Scientist: The target is alpha-ketoglutarate decarboxylase from Flavobacteriaceae, possibly just one domain of it. The site spans strands and neighboring loops, and the binder is an antibody Fv.

The target sequence is: MKNESGPSMKRLVATLWLLLTAIALQGQQSPAGGDFLDRVRFGGGLGLAFGNRSTQISLAPSAIYMASDILAFGVGANYTYARFDDARLSAFGGSLISLVNPIPQVQLSAEFEQLRVKRTLEAVPEDLRDSYWLPALYLGAGYRTGPVTFGIRYDVLYRSSRSLYSSPWLPFVRVYF

The starting design is: VH: EVKLHQSGAELVNPGASVKISCKAPGYTKLKPYMEWVKQRPGHGLEWIGEILLLVGSANYNEKFKDKATFTADTSSNTAYMQLSSLTSDDSAVYYCAKDDPKYWGQGTTVTVSS VL: DIELTQSPSSMYASLGERVTITCKASQDILRGFNWFQQKPGKSPKTLIYHTKKLADGVPSRFSGSGSGQDYSLIISSLEFEDMGIYYCLQYVFVPETFGGGTKLELK

Predicted complex (target, then binder):
């Protein structure tokens, strides 16, 4: 096994985490903030995956409004780039986010995501290109500790021919400040 | 077994429009994609496109982008396809289909008169 | 668009004969491949999905195989009820595309 996700991957993930944290703190600094902005939290996620002849980069900034002690709604932007052997794709779009914390340590989520996917398959004599709309509806559950929540989500609209993933089950980490 | 029920046959004039319906059972709302297929002698089967009934998001075959328009009624789990500016080339049997697809409607014959 | 070249376009076969229908894609389609049967005046019926998975209610004499660009539908022992037209489909790339069809008739 020559592939490994050793120290270089951990340093890269940590660096991107710090940058996301800094961006989130910057977004919370509003000089014109009122009662509305006091309830707004910024955050999201950043993902990197490297494997055997594959690379995936995901950026998912978002903002949520704390409607109550247990309920939040928000919007997000999504960008994913992936390359695998003779194929590459990019996807971008937005999402609507609903979060419920029945107790402080438990978070339930519903996220609607609409992406525009563009794919290229390198081939002879010409590359094949296609593009399409890809909606997703994620239902998830996670453990919340401080500003961080981690868990698993399931794409109810999963379709193997269109989805960016090989499974409807997706682990997640999200951060809100 | 999923049963897809389509609206009945249509005889229409050139230049007119027609709207075909396809109703799926309610338990299929978790698999909400509906596909549309055209069958014409000499041309085989052609994929027109697909719609996600839940939100109305659609993907069209570029060949049919100016011909077909998909809509949906989420509450009745019914998909619609409107064909506009009909010509004799549009005379065909149109199928709805579901689940990649495993399940097919009975077909709707559209005949464009001269 | 991905072109599917289906062979043969028509054929005659005897009861009990092993029948093979092939479909060649212009690109690798990642095994996202279905086979359908259509009898006269009826809608298509899915036989095989995802290259080799047998659809519900389809007899075990039907099987599918293939990868990359080359896919096959096999009827191990032809029966009278297998008469009709067979189509292949790739459903991974947009637009989805069908083969031209294979008309199977009994001798």
């Amino acid at each position: 096994m020559k592939n490994e996700s050793g120290p270089s991957m951990k340093r890269l993930v940590a660096t991107l985490w710090l940058l996301l944290t800094a961006i989130a703190l910057q977004g919370q600094q509003s000089p014109a903030g009122g009662d509305f902005l006091d309830r707004v939290r910024f955050g999201g996620g950043l993902g990197l995956a490297f494997g055997n002849r594959s690379t995936q980069i995901s950026l998912a900034p978002s903002a949520i409004y704390m409607a109550s002690d247990i309920l939040a709604f928000g919007v997000g932007a999504n960008y994913t780039y992936a390359r695998f052997d003779d194929a590459r794709l990019s996807a971008f779009g937005g999402s609507l986010i609903s979060l419920v914390n029945p107790i402080p340590q438990v978070q339930l989520s519903a996220e609607f995501e609409q992406l525009r996917v563009k794919r290229t398959l390198e081939a002879v004599p010409e590359d094949l290109r296609d593009s399409y709309w890809l909606p997703a509806l994620y239902l998830g559950a996670g453990y919340r500790t401080g500003p961080v929540t981690f868990g698993i989500r399931y794409d109810v609209l999963y379709r193997s021919s269109r989805s960016l993933y090989s499974s409807p089950w997706l682990p997640f980490v999200r951060v809100y400040f | 077994e999923v049963k897809l029920h389509q609206s009945g046959a249509e005889l229409v004039n050139p230049g007119a429009s027609v709207k075909i319906s396809c109703k799926a059972p309610g338990y299929t709302k978790l698999k909400p994609y509906m596909e549309w297929v055209k069958q014409r002698p000499g041309h085989g089967l052609e994929w027109i496109g697909e719609i996600l009934l839940l939100v109305g998001s659609a993907n069209y075959n570029e060949k049919f982008k100016d011909k077909a328009t998909f809509t949906a009624d989420t509450s009745s789990n019914t998909a619609y396809m409107q064909l506009s500016s009909l010509t004799s080339d549009d005379s065909a049997v149109y199928y709805c289909a579901k689940d990649d697809p495993k399940y097919w409607g009975q077909g709707t014959t559209v005949t464009v008169s001269s | 668009d991905i072109e599917l070249t289906q062979s043969p376009s028509s054929m005659y076969a005897s009861l009990g004969e092993r029948v093979t229908i092939t479909c060649k894609a212009s690109q690798d389609i990642l095994r996202g491949f279905n086979w359908f049967q259509q009898k006269p005046g009826k809608s298509p019926k899915t036989l095989i999905y995802h290259t080799k998975k047998l659809a519900d209610g389809v007899p075990s004499r039907f099987s599918g195989s293939g990868s990359g660009q080359d896919y096959s539908l096999i009827i191990s022992s032809l029966e009278f009820e297998d008469m009709g037209i067979y189509y292949c489909l790739q459903y991974v790339f947009v637009p989805e595309t069908f083969g031209g069809g294979t008309k199977l008739e009994l001798k």

How should I read the candidates?

Colleague: Structures and outcomes alike are computed predictions, not laboratory measurements. HC and LC mark the binder's heavy and light chains, and numbering runs sequentially along each chain.

Scientist: What does LC p.Gly32Tyr do in CDR-L1?

Colleague: It is predicted to bind better and becomes the best design so far. Glycine makes no lasting contact, whereas tyrosine rests against target Ser160 and Ser161 and hydrogen-bonds to the Ser160 backbone. Those contacts need not be the cause: simply replacing a flexible glycine may steady the loop.

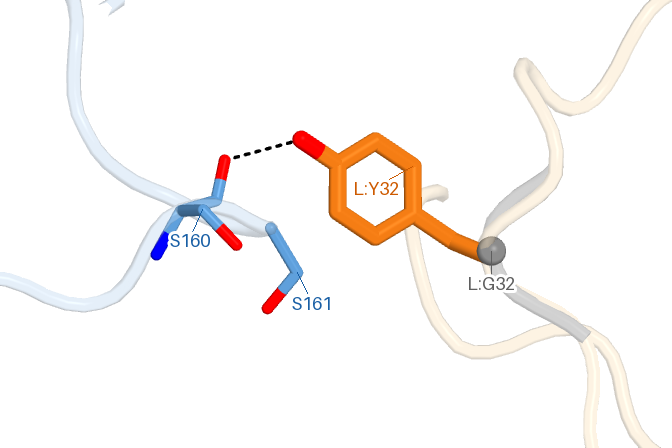
LC p.Gly32Tyr beside target Ser160 and Ser161, with the old residue gray, the new one orange and target residues blue. The close-ups each come from a single predicted structure, whose polar contacts are dashed; some don't hold up in repeat predictions, and the text doesn't count them.

Scientist: And LC p.Val92Phe, in CDR-L3?

Colleague: Predicted binding is about the same, so valine stays. The backbone hydrogen bond to target Arg119 persists, while packing moves from target Ser161 to Arg119, apparently an even trade.

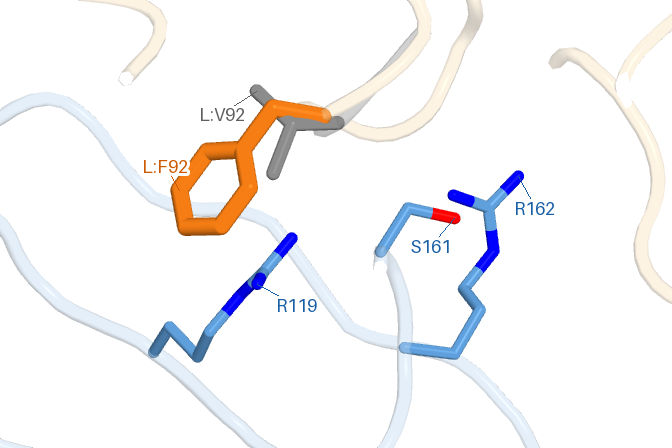
LC p.Val92Phe with target Arg119, Ser161 and Arg162.

Scientist: What about HC p.Leu52Val, in CDR-H2?

Colleague: This candidate is expected to be a stronger binder, and the change is carried forward. Valine touches target Pro135 and Leu157, as leucine does. Nearby, HC Pro32 and HC Leu54 gain contact with target Leu157, and HC Val55 with target Pro135. The shorter side chain may let its neighbors settle onto this hydrophobic patch.

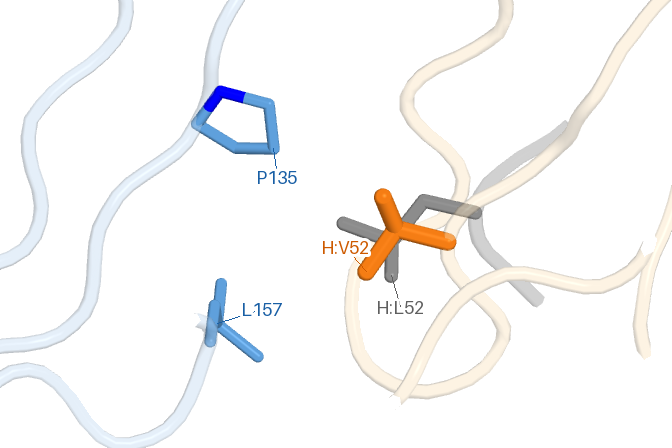
HC p.Leu52Val with target Pro135 and Leu157.

Scientist: How does HC p.Asn59Tyr fare in that loop?

Colleague: The modelled interaction gets much weaker, so asparagine stays. Asparagine lies against target Tyr132 and Trp133 and hydrogen-bonds to the Trp133 backbone. Tyrosine instead bonds to target Gln114 and touches Trp133 and Pro135. The binder shifts: HC Tyr33 gains a hydrogen bond to the target Leu157 backbone, but HC Glu35 loses its salt bridge to target Arg159, and HC Val52 and HC Leu54 part from target Pro135 and Leu157, respectively. The ring is probably too bulky for the original fit.

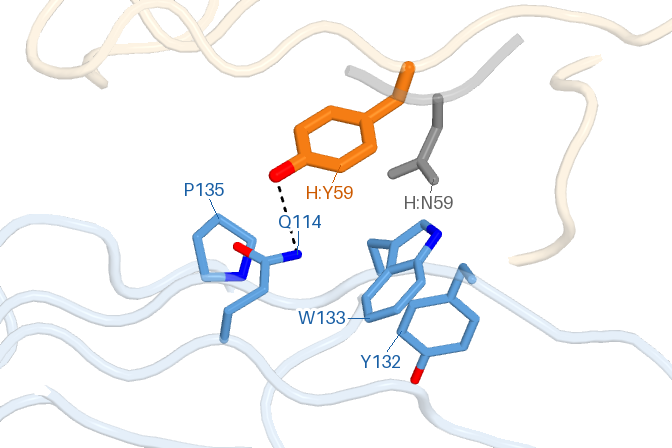
HC p.Asn59Tyr with target Gln114, Tyr132, Trp133 and Pro135.

Scientist: And HC p.Leu54Thr, also in CDR-H2?

Colleague: It is computed to be neutral and is not kept. The smaller, polar threonine only grazes target Leu157, where leucine packs. A new hydrogen bond from HC Tyr33 to that residue's backbone may compensate.

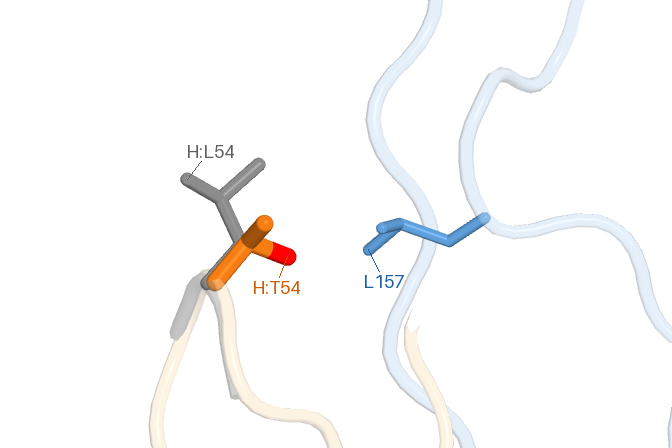
HC p.Leu54Thr with target Leu157.

Scientist: What does LC p.Val92Phe do now that HC Val52 is present?

Colleague: Again, predicted binding hardly moves, and valine remains. The ring adds packing against target Arg119, but the hydrogen bond to that residue comes from the backbone, which either amino acid supplies.

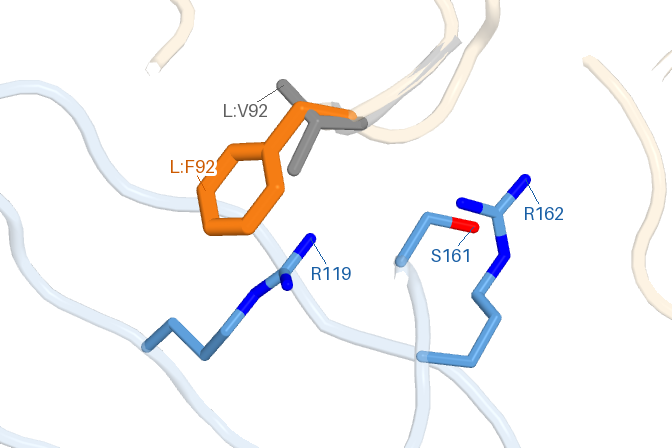
LC p.Val92Phe near target Arg119, Ser161 and Arg162.

Scientist: And next door, LC p.Tyr91Phe?

Colleague: The modelled interaction holds level, so tyrosine stays. Both rings meet target Ser161, and the backbone still bonds to target Arg162. The hydroxyl seems dispensable.

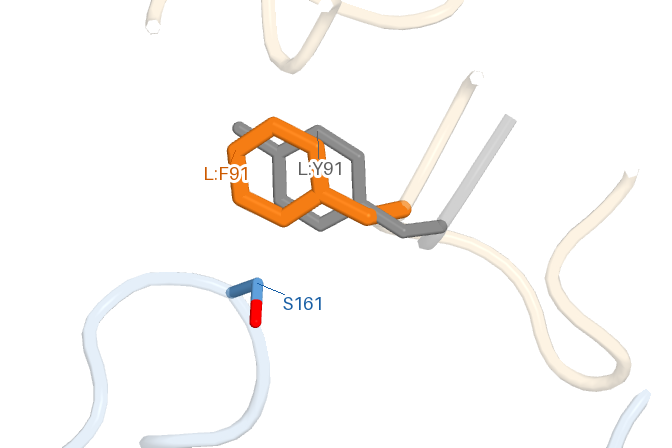
LC p.Tyr91Phe with target Ser161.

Scientist: Back in CDR-L1, what about LC p.Tyr32Trp?

Colleague: It is expected to bind about as well and is not adopted. Tryptophan still covers target Ser160 and Ser161 but lacks tyrosine's hydrogen bond, suggesting that bond contributes little.

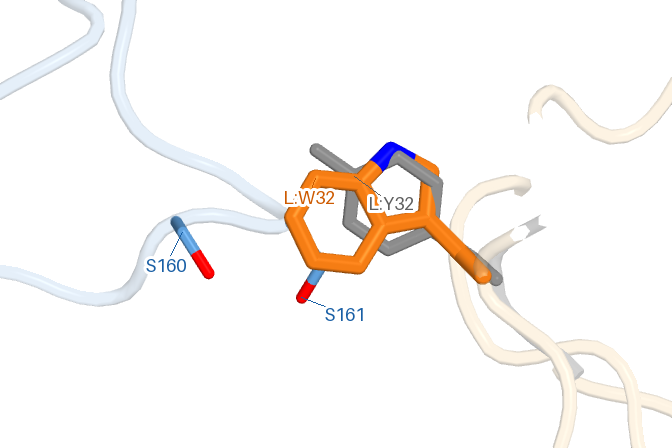
LC p.Tyr32Trp with target Ser160 and Ser161.

Scientist: What happens with LC p.Val94Ala, in CDR-L3?

Colleague: The change is computed to be unfavorable and is dropped. The backbone hydrogen bond to target Asp130 survives, but valine's packing against target Tyr132 and Arg162 disappears. A lone methyl group is probably too small to fill that space.

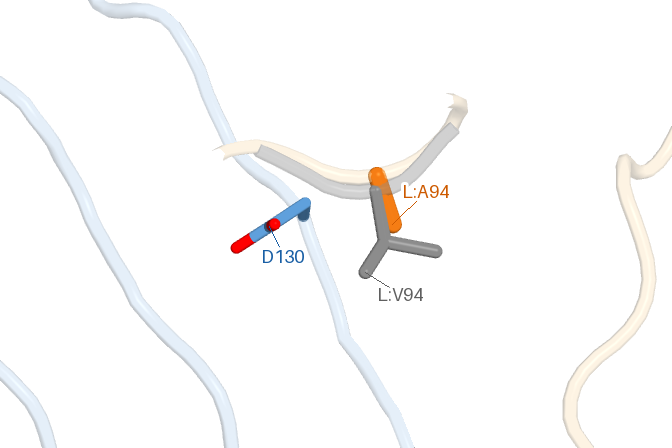
LC p.Val94Ala with target Asp130.

Scientist: And HC p.Glu35Gln, in CDR-H1?

Colleague: Predicted binding is essentially unchanged, and glutamate stays. Its salt bridge with target Arg159 gives way to a glancing contact from neutral glutamine. HC Glu50, HC Asp100 and LC Glu96 also pair with that arginine, which may cushion the loss.

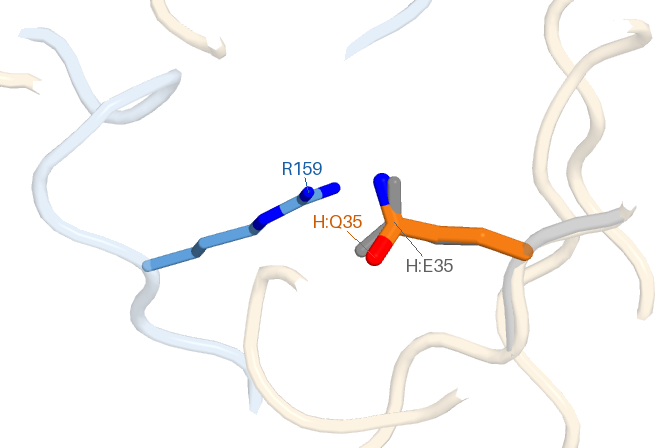
HC p.Glu35Gln with target Arg159.

Scientist: How about LC p.Tyr32Thr?

Colleague: This candidate is predicted to match the best design so far, without replacing it. Threonine loses tyrosine's contacts with target Ser160 and Ser161, while the LC Val92 backbone gains a hydrogen bond to target Arg162. A ring appears optional here.

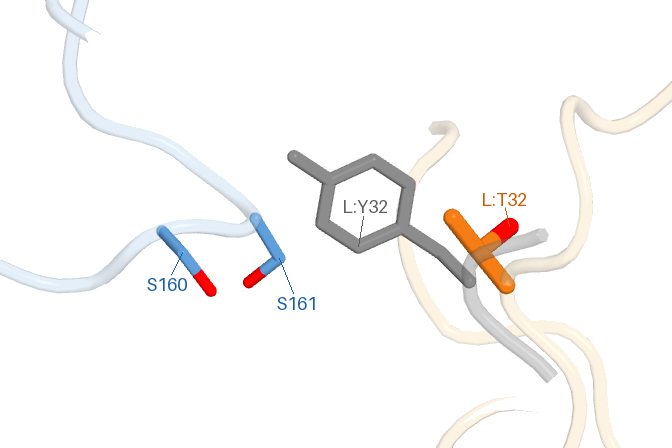
LC p.Tyr32Thr with target Ser160 and Ser161.

Scientist: And LC p.Tyr32Asp?

Colleague: That too is computed to be neutral, so tyrosine remains. Aspartate only brushes the target serines, and HC Tyr33 picks up contact with target Arg162. The position seems to tolerate a negative charge.

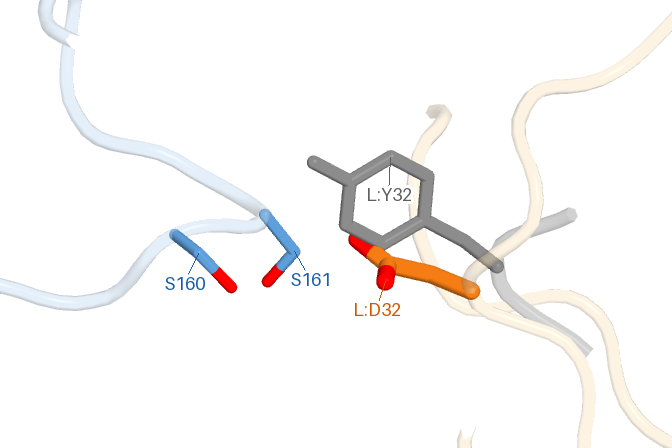
LC p.Tyr32Asp with target Ser160 and Ser161.

Scientist: What does LC p.Tyr91Trp do in CDR-L3?

Colleague: The modelled interaction is about as strong as before, and the change is set aside. Tryptophan keeps the contacts with target Ser161 and Arg162 and adds a backbone hydrogen bond to Ser161. HC Tyr33 and LC Val92 gain contacts with target Arg162, and LC Tyr32 gains a hydrogen bond to target Ser160. The contacts don't explain why no benefit follows.

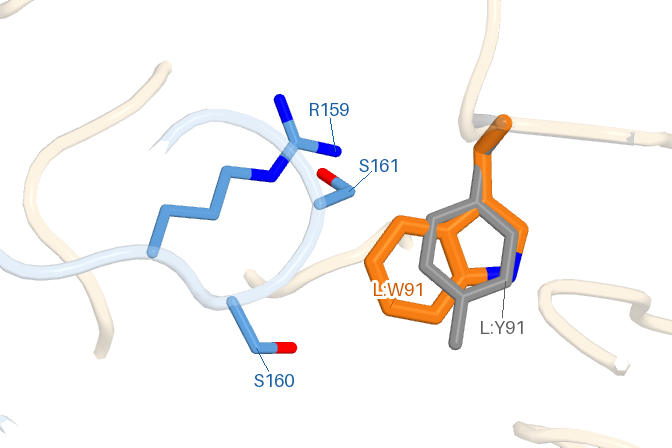
LC p.Tyr91Trp with target Arg159, Ser160 and Ser161.

Scientist: And LC p.Phe93Glu, in the same loop?

Colleague: This one is predicted to bind worse, so phenylalanine stays. Its ring lies against target Leu121 and Leu128. Glutamate gives up those contacts and sits against target Asp130, another negative charge. Lost hydrophobic packing and repulsion may both contribute.

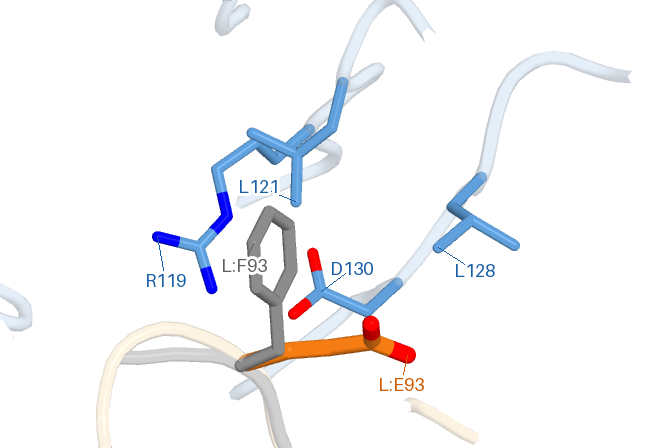
LC p.Phe93Glu with target Arg119, Leu121, Leu128 and Asp130.

Scientist: What about LC p.Asp28Met, in CDR-L1?

Colleague: Expected binding is similar, and aspartate remains. It scarcely reaches target Leu121, and methionine finds no stable partner, so the position looks peripheral.

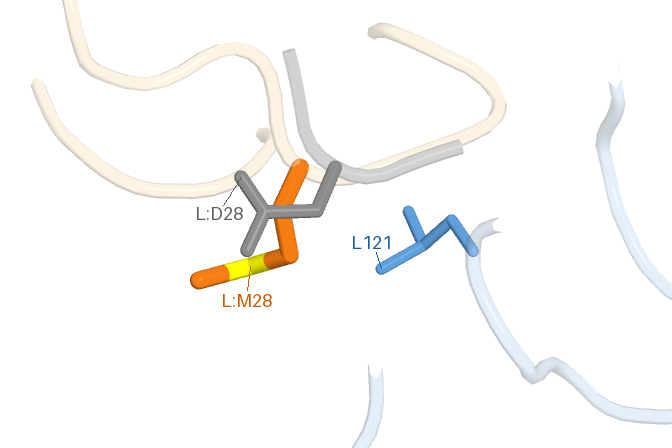
LC p.Asp28Met with target Leu121.

Scientist: And LC p.Tyr32Asn?

Colleague: No real difference in binding is predicted, so tyrosine stays. Asparagine loses the contacts with target Ser160 and Ser161 and makes no consistent new ones. Since such varied residues do equally well, the earlier gain plausibly comes from removing glycine.

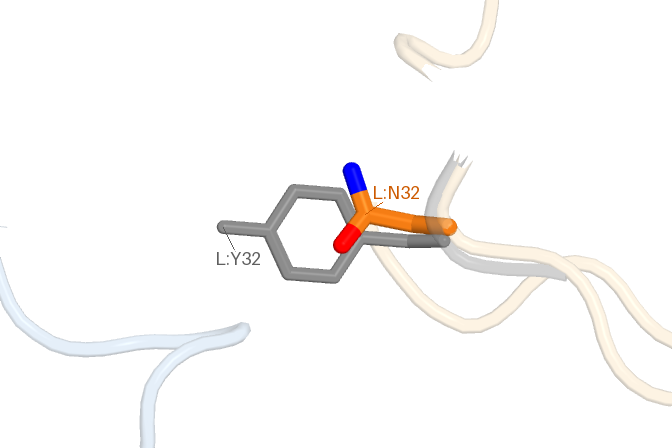
LC p.Tyr32Asn, with no target residue near enough to draw.

Scientist: How does HC p.Pro32Ala fare, in CDR-H1?

Colleague: It is computed to be neutral and is not kept. Alanine loses proline's contact with target Leu157, and the binder shifts. Other residues around that leucine may suffice.

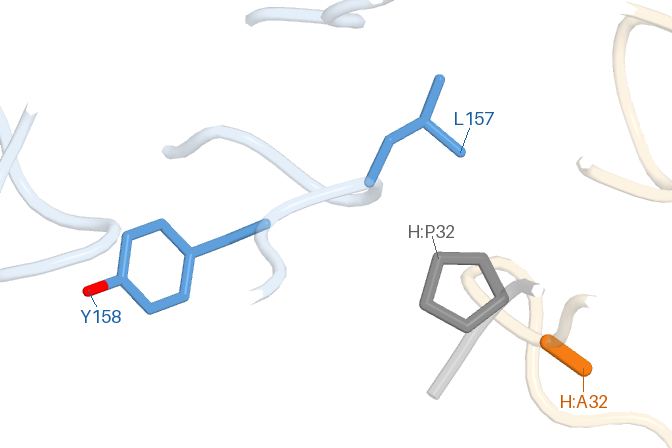
HC p.Pro32Ala with target Leu157 and Tyr158.

Scientist: Which design is best overall?

Colleague: The one combining LC p.Gly32Tyr and HC p.Leu52Val. It is expected to be a far stronger binder than the start, and its interface is predicted with confidence.

Its sequence is: VH: EVKLHQSGAELVNPGASVKISCKAPGYTKLKPYMEWVKQRPGHGLEWIGEIVLLVGSANYNEKFKDKATFTADTSSNTAYMQLSSLTSDDSAVYYCAKDDPKYWGQGTTVTVSS VL: DIELTQSPSSMYASLGERVTITCKASQDILRYFNWFQQKPGKSPKTLIYHTKKLADGVPSRFSGSGSGQDYSLIISSLEFEDMGIYYCLQYVFVPETFGGGTKLELK

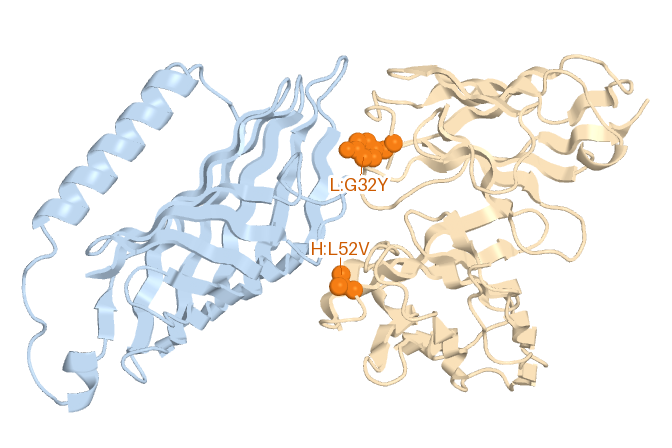
The final complex, with the target pale blue, the binder pale orange, and the side chains from LC p.Gly32Tyr and HC p.Leu52Val as orange spheres.

Scientist: So what does this target want from a binder?

Colleague: The predictions favor hydrophobic side chains sized to fit: LC Phe93 against target Leu121 and Leu128, LC Val94 against target Tyr132 and Arg162, and valine rather than leucine at HC position 52, against target Pro135 and Leu157. They also favor compact, polar HC Asn59 at the target Trp133 backbone, and something other than glycine at LC position 32.

Acidic residues surround target Arg159 and Arg162. Of these, HC Glu35 can lose its charge, while HC Glu50, HC Asp100 and LC Glu96 are untested. Every aromatic tried at LC position 91 serves equally, and extra contacts there or at LC position 92 bring no predicted gain.

The predictions argue against a bulky ring at HC position 59, a smaller side chain at LC position 94, and a negative charge at LC position 93, beside target Asp130.